Designing a minibinder against bacterial S-adenosylmethionine decarboxylase

The starting design was a 64-residue helical minibinder, modelled with its first and third helices lying across the strands of bacterial S-adenosylmethionine decarboxylase proenzyme. All structures and outcomes here were computed rather than measured, with each effect inferred by comparing predicted interfaces.

Target sequence: MHSPILGRHLLLELYDCANDFLNDPAKIENGLQQVILAIGATAVQSVFHRFEPIGVSGVIVLAESHLTIHTWPEYRYAALDLFTCDSRIDYNQAEAAFKALFKAGRSEKTELKRGQMSHIQKQVI

Starting design: SPAMHFWARVADAGLAARNEPEMQRVARDAMDEAKRLGSPEMIEIARKLRRVFEGVWAWRRAQQ

Folding the sequences together gives this model.
């Protein structure tokens, strides 16, 4: 079934990450930027922060939406949310690329549709 | 952590802003909150997020 939608999320859980940079905001940013380029998205701005005592959050703003990440290096775990309005983005390709970047032993994805037009009550008058 | 929740809330609000005045209000309110709490980490977060929001809006203007 093909219904008009305003956007979609890839919610990605990365478990057992074997990379050595889950607490390094610069390396995380650089790696994510490479994935963004590889999947055909355009990065506009980004910002990353390392928390005390541990953990990183970041945002990469895309021409068509954004990517967010939070890491828990103590659990070797990262959570990503890629929101896109461009249907050309291949979420299976994105999952594979993010999994490879973090050397995750396992990944789990959930795709969410946002703004399904059949469910949105239009504001008239 | 409190700082991580602050980051998430402010980033969400700023990225959802529909116009520049709304974005600037989000950024201002975040900085005011960080200063009231006296948290150097939250002040840094608010500054970082404001810089990215302003960059996004500058980019959008250049696309017109």
């Amino acid at each position: 079934m093909h219904s008009p939608i305003l956007g979609r999320h890839l919610l990605l859980e990365l478990y057992d990450c074997a990379n050595d940079f889950l607490n390094d905001p610069a390396k995380i940013e650089n790696g994510l930027q490479q994935v963004i380029l590889a999947i055909g998205a355009t990065a506009v701005q980004s910002v990353f922060h390392r928390f005390e005592p541990i953990g990183v959050s970041g945002v990469i703003v895309l021409a068509e939406s954004h990517l967010t990440i939070h890491t828990w290096p103590e659990y070797r775990y990262a959570a990503l949310d890629l929101f896109t309005c461009d249907s050309r983005i291949d979420y299976n390709q994105a999952e594979a690329a993010f999994k490879a970047l973090f050397k995750a032993g396992r990944s789990e994805k959930t795709e969410l549709k946002r703004g399904q037009m059949s469910h949105i009550q239009k504001q008239v008058i | 952590s409190p700082a991580m929740h602050f980051w998430a809330r402010v980033a969400d609000a700023g990225l959802a802003a529909r116009n520049e005045p709304e974005m600037q209000r989000v950024a201002r309110d975040a900085m005011d909150e960080a200063k009231r709490l006296g948290s150097p980490e939250m002040i840094e977060i608010a500054r970082k997020l404001r810089r990215v929001f302003e960059g996004v809006w500058a980019w959008r203007r250049a696309q017109q």

On the binder's first helix, A3 and M4 rested against target F51, with M4 also reaching target W72. Binder W7 spread over target V47, F48, H49, F51 and S57 through V59, while binder L15 met target V59 and H66.

On the third helix, binder E41 and K48 hydrogen-bonded to target H49, and to the backbone of target E52 and F48, respectively. Binder E44 and I45 packed against the same histidine. Farther along, binder V52 covered target Q45 through V47, binder V56 met target Q45 and V61, and binder W59 lay on target V44 and A63. Each trial changed the running best, initially this design.

Trial 1. E44H/L49Y, both in the third helix, was predicted to bind far more weakly. Binder E44 had leaned on target H49, and binder L49 had only grazed target V47. The variant had no reliable pose, so its new contacts could not be read. Losing an acid beside the histidine or forcing a tyrosine into a leucine's space might each have been costly. The starting design remained the running best.

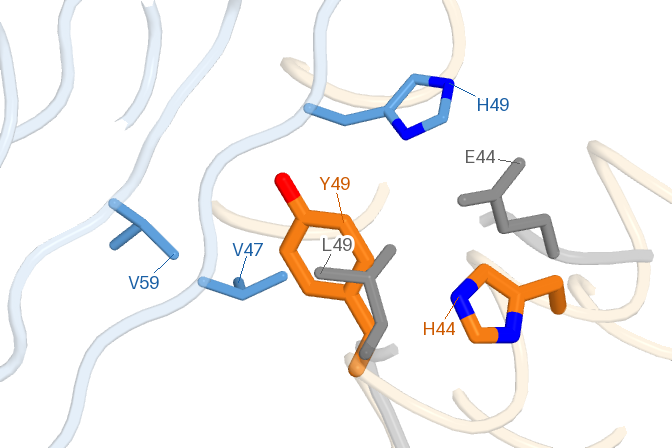
Binder changes E44H/L49Y near target V47, H49 and V59, with old side chains in gray, new ones in orange and target residues in blue. Only one of the repeated predictions is pictured each time, with dashes for its possible hydrogen bonds; the text follows the consensus of the predictions, so the two can differ.

Trial 2. With E41D/K48R, predicted affinity was much lower. Binder R48 reproduced the lysine's contacts with target V47, F48 and H49, but D41 had no lasting contact where the glutamate had bonded to target H49 and the E52 backbone. The pose shifted, taking binder E44 off target H49 and binder V52 off target S46. Aspartate keeps the charge but is one carbon shorter, so insufficient reach was plausible, although the arginine may have contributed. Neither change was kept.

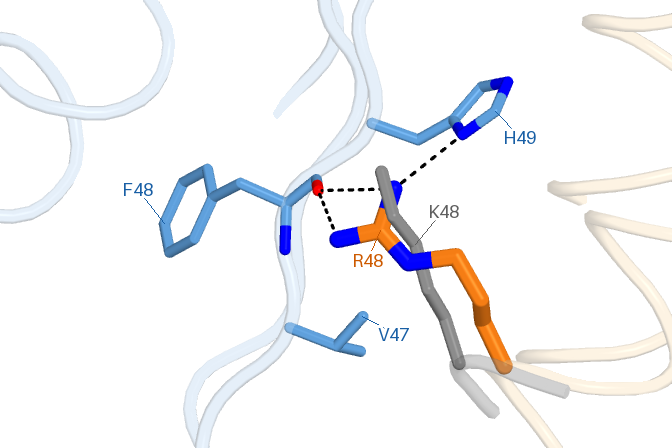
Binder change K48R beside target V47, F48 and H49.

Trial 3. M4F/I45N was expected to be a much weaker binder. Binder M4 had fitted against target F51 and W72, and binder I45 against target H49, but the variant could not be placed with confidence. Phenylalanine is less adaptable than methionine, while asparagine removes hydrophobic surface and is poorly suited to a helix. Either could have been responsible, and the pair was dropped.

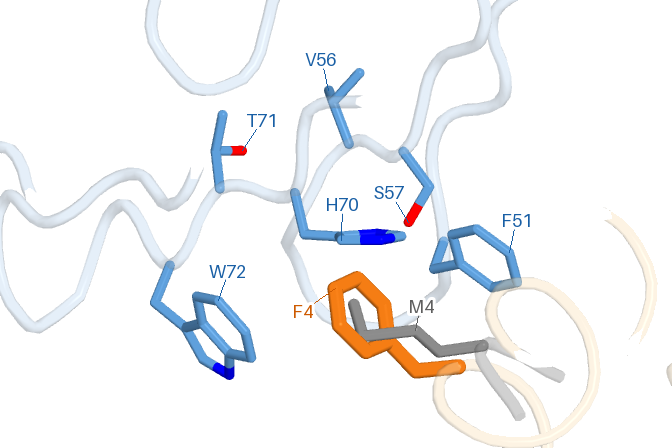
Binder change M4F near target F51, H70, T71 and W72.

Trial 4. E41Y on its own was expected to reduce affinity sharply. Again the pose was too uncertain to interpret, but this time the loss belonged to one position. A bulky, neutral tyrosine probably could not stand in for the carboxylate that linked target H49 and the E52 backbone. Together with the aspartate variant, this suggested a need for both the chemistry and the length of glutamate. Binder E41 stayed.

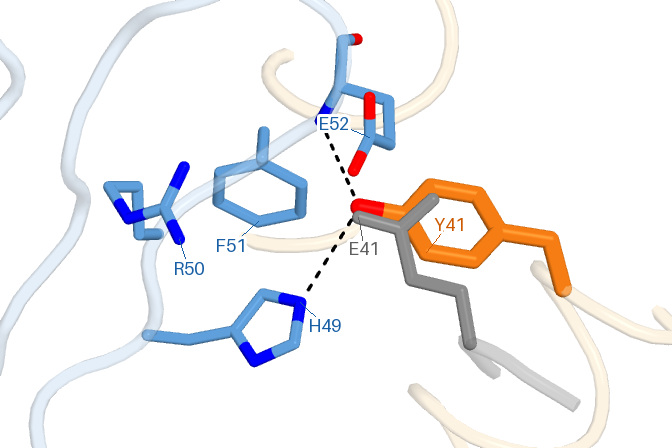
Binder change E41Y beside target H49, R50, F51 and E52.

Trial 5. M4R/W7F, in the first helix, was predicted to bind more tightly. Binder R4 kept the methionine's packing on target F51 and W72 and added a hydrogen bond to the backbone of target T71. Arginine can do both because its long aliphatic stem ends in a group rich in hydrogen-bond donors. The smaller binder F7 gave up target V47 and F48 but still covered H49, F51 and S57 through V59. Elsewhere, binder V52 left target Q45. The new bond was an attractive explanation, though this trial could not separate the changes. The pair became part of the running best.

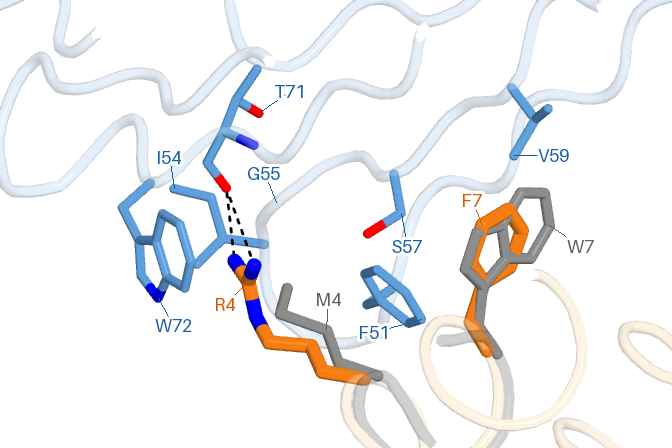
Binder changes M4R/W7F among target F51, S57, V59, T71 and W72.

Trial 6. A8V/A11S left predicted affinity about the same. These first-helix positions only brushed target H70 and V59, respectively, before and after the changes. Binder R4 gained hydrogen bonds to target S57 and the V56 backbone, and binder F7 reached target V47, while binder E41 slipped off target F51 and binder E44 off target H49. Gains and losses may have cancelled, so additional hydrogen bonds were no guarantee of improvement. Both alanines were retained.

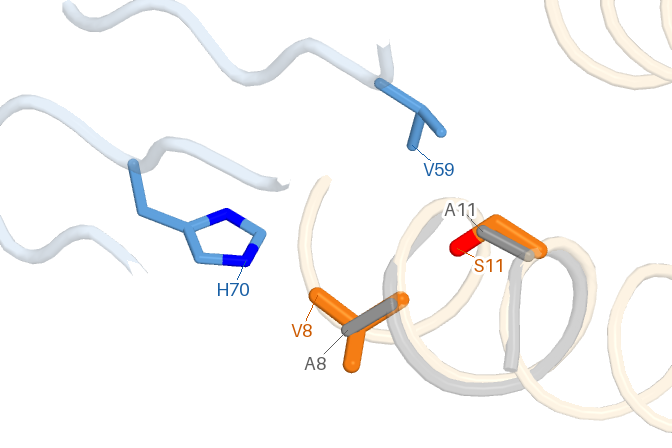
Binder changes A8V/A11S near target V59 and H70.

Trial 7. E41H/K48I was predicted to bind far worse. Binder H41 made only glancing contact with target E52, losing the glutamate's hydrogen bonds and its packing on target F51. Binder I48 packed against target V47 and H49, but its hydrocarbon side chain could not donate hydrogen bonds as lysine had. Binder V52 and V56 also lost touch with target S46 and Q45, respectively, although binder R4 found the backbone of target I54. Packing seemed a poor substitute for polar partners around target H49, and the running best was unchanged.

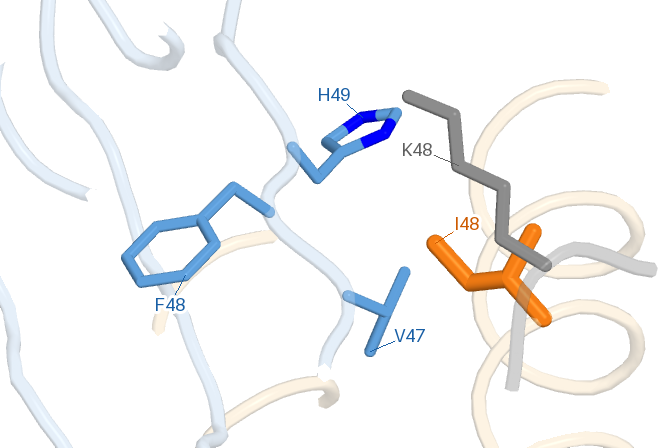
Binder change K48I beside target V47, F48 and H49.

Trial 8. For R4Y/K48R, predicted affinity was far lower. Binder Y4 packed on target F51, H70 and W72 but lacked the bond to the T71 backbone. Binder R48 held on to target V47 and the F48 backbone, yet no longer bonded to H49. Packing against that histidine also passed from binder E44 to E41. Each change thus removed a polar link, and either loss might have mattered. Neither was carried forward.

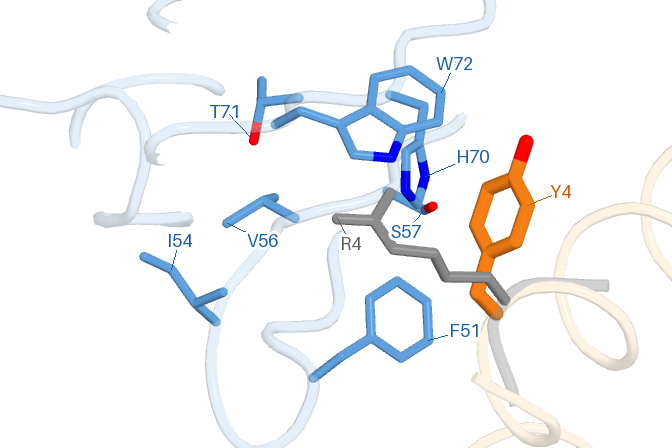
Binder change R4Y among target F51, H70, T71 and W72.

Trial 9. V52A, in the third helix, was expected to enhance affinity. The valine had touched target S46 and V47, whereas the alanine touched only V47. Around it, binder L49 now packed on target V47 as binder K48 came off it, and binder L15 settled against target V59. The smaller side chain may have let the helices seat better on the strands, and alanine also favors a helix more than branched valine does. This single change was adopted into the running best.

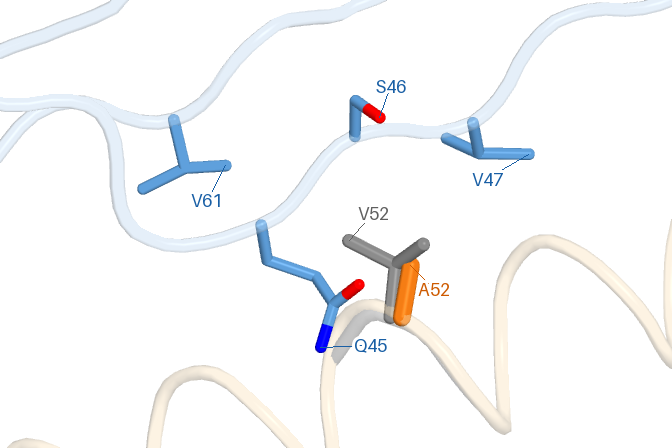
Binder change V52A facing target Q45, S46, V47 and V61.

Trial 10. R4H/A8F was predicted to bind much more weakly. Binder H4 met target F51 and H70 but lost W72 and the T71 backbone bond. Binder F8 packed on target S57 and H70, where alanine had hardly made contact. Binder F7 and K48 picked up target V47, and binder L15 moved from target V59 to V61. Histidine may have lacked the arginine's reach, or the new phenyl ring may have displaced the first helix. The pair was set aside.

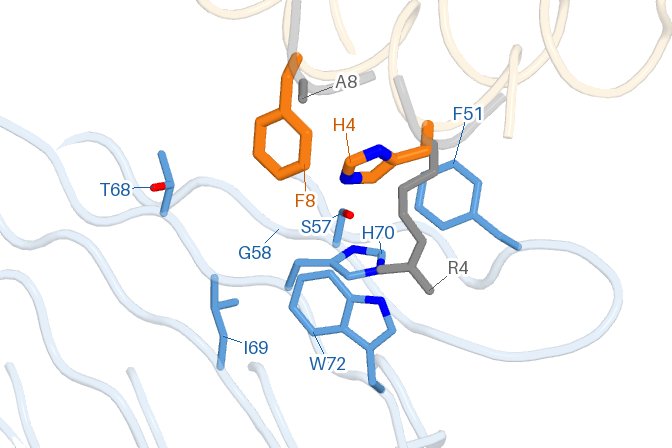
Binder changes R4H/A8F near target F51, S57, H70 and W72.

Trial 11. R4L/L15M was expected to be a weaker binder. Binder L4 preserved the packing on target F51 and W72, but its side chain could offer nothing to the T71 backbone. Binder M15 met target V59 and H66 just as leucine had, and binder K48 regained target V47. The missing hydrogen bond was the most visible loss, though a cost from the more flexible methionine could not be excluded. Binder R4 and L15 stayed.

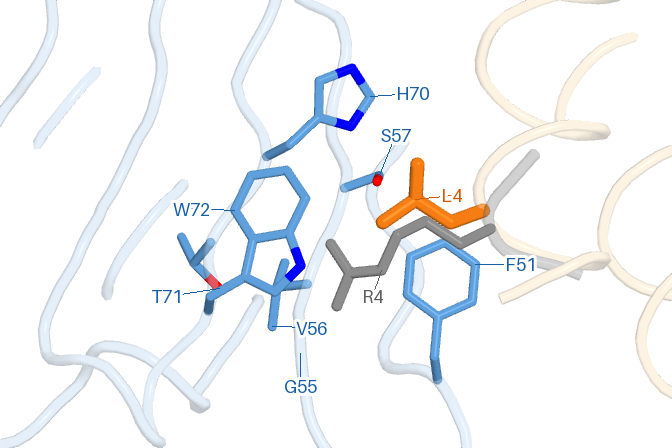
Binder change R4L near target F51, T71 and W72.

Trial 12. A3E/L15Y, both in the first helix, was predicted to bind far worse. Binder E3 still rested on target F51, now placing a charge near that hydrophobic ring. Binder Y15 kept target V59 but exchanged H66 for V61. The tyrosine may have been too large for the leucine's site, or the glutamate unwelcome near the loop carrying target E52. The contacts did not settle which, and neither change was kept.

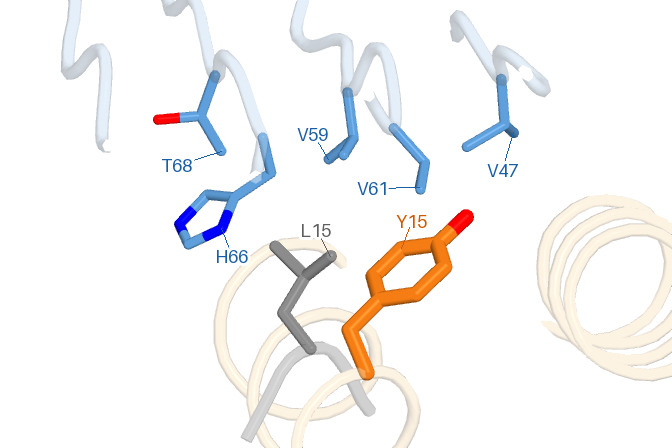
Binder change L15Y among target V59, V61 and H66.

Trial 13. A8S made no appreciable difference to predicted affinity. Like alanine, binder S8 merely skimmed target H70, and its hydroxyl found no partner on the target. As with the earlier valine, a small side chain appeared to be tolerated at this edge of the interface. The running best kept its alanine.

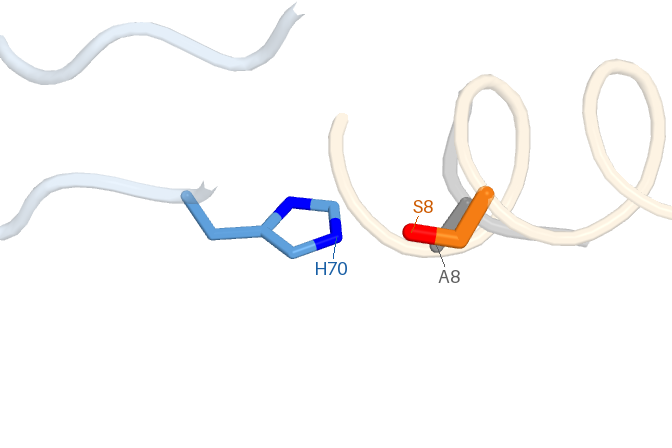
Binder change A8S near target H70.

Trial 14. With G14L/A27V, predicted affinity was higher. Neither position, in the binder's first and second helices respectively, had a persistent target contact before or after. The only new contact was between binder F53 and target V61, so the interface offered little direct explanation. Replacing a helical glycine and adding hydrophobic bulk might have steadied the binder's own fold. Both changes entered the running best, their individual contributions unresolved.

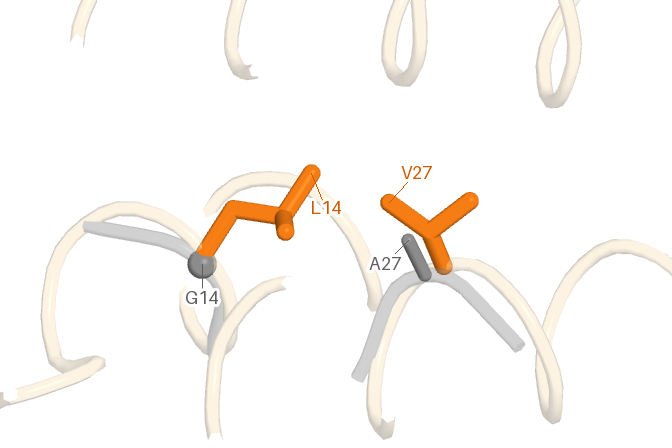
Binder changes G14L/A27V, with no target residue close enough to be drawn.

Trial 15. R4G/A8Q was expected to reduce affinity. With no side chain, binder G4 scarcely reached target F51 and lost both the W72 packing and the T71 backbone bond. Binder Q8 made fuller contact with target H70 than alanine had, which may have offset some of the cost. The loss of the arginine was the likelier cause, though it was not tested alone. The pair was discarded.

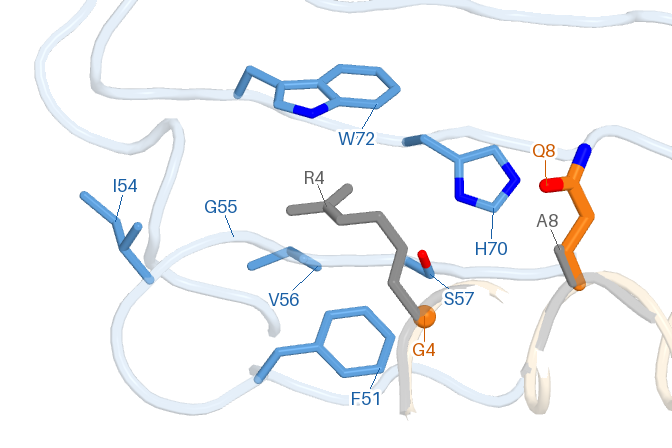
Binder changes R4G/A8Q near target F51, H70 and W72.

Trial 16. F7W, which restored the original residue, was predicted to bind about as tightly as the running best. Binder W7 regained target V47 and F48 and gave up V59, while keeping H49, F51, S57 and G58. Either ring seemed able to cover this stretch, where target G58 leaves room for a broad side chain. That pointed to M4R as the source of the gain in trial 5, although other positions had changed since. Binder F7 was retained.

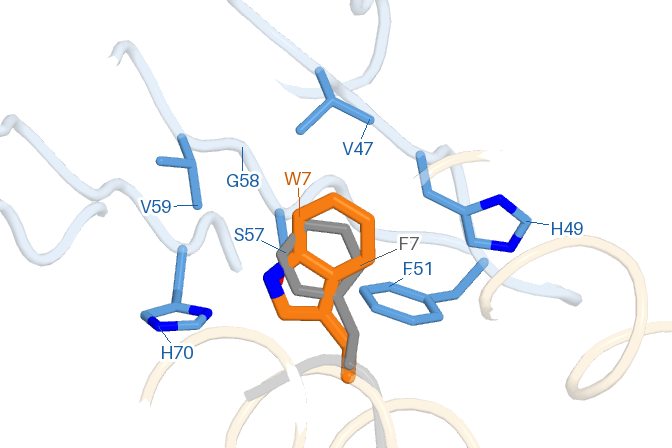
Binder change F7W over target V47, H49, F51 and S57 through V59.

The best design overall came from trial 14 and carried M4R/W7F/G14L/A27V/V52A. It was predicted to bind far more tightly than the starting design, and its interface was modelled with confidence.

Final design: SPARHFFARVADALLAARNEPEMQRVVRDAMDEAKRLGSPEMIEIARKLRRAFEGVWAWRRAQQ

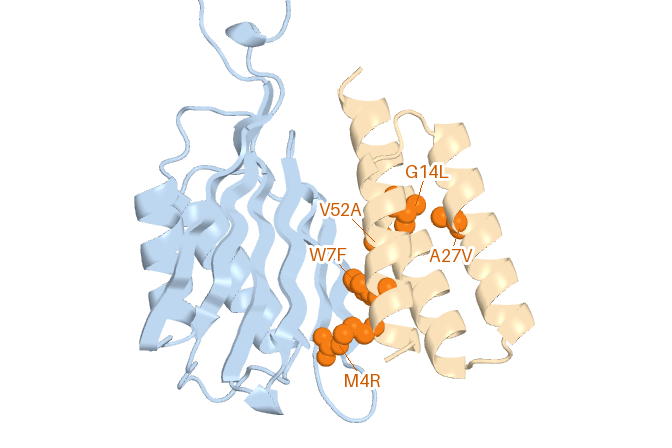
The final complex, with the target in pale blue, the binder in pale orange and side chains that differ from the start as orange spheres.

On the first helix, the predictions favored arginine at binder position 4, packing on target F51 and W72 while bonding to the T71 backbone. Every variant that replaced it was predicted to bind worse, though each carried a second change. Position 7 accepted either phenylalanine or tryptophan, and small residues sufficed at 8 and 11. Alanine at 3 and leucine at 15 remained the preferred partners for target F51 and for target V59 and H66, respectively.

On the third helix, the predictions favored polar partners for target H49: glutamate at binder position 41, which had the most direct support, and lysine at 48. Binder E44 and I45 packed around that histidine. Alanine was preferred to valine at 52, joining binder L49 against target V47. Binder F53, V56 and W59 covered target V61, Q45, V44 and A63 but were never varied. Away from the interface, binder L14 and V27 were favored as a pair.

The predictions argued against replacing binder E41 and against trading the hydrogen bonds of binder R4 or K48 for packing alone. They also suggested caution with new aromatic rings at binder positions 4, 8, 15 and 49, although those were tried only alongside other changes.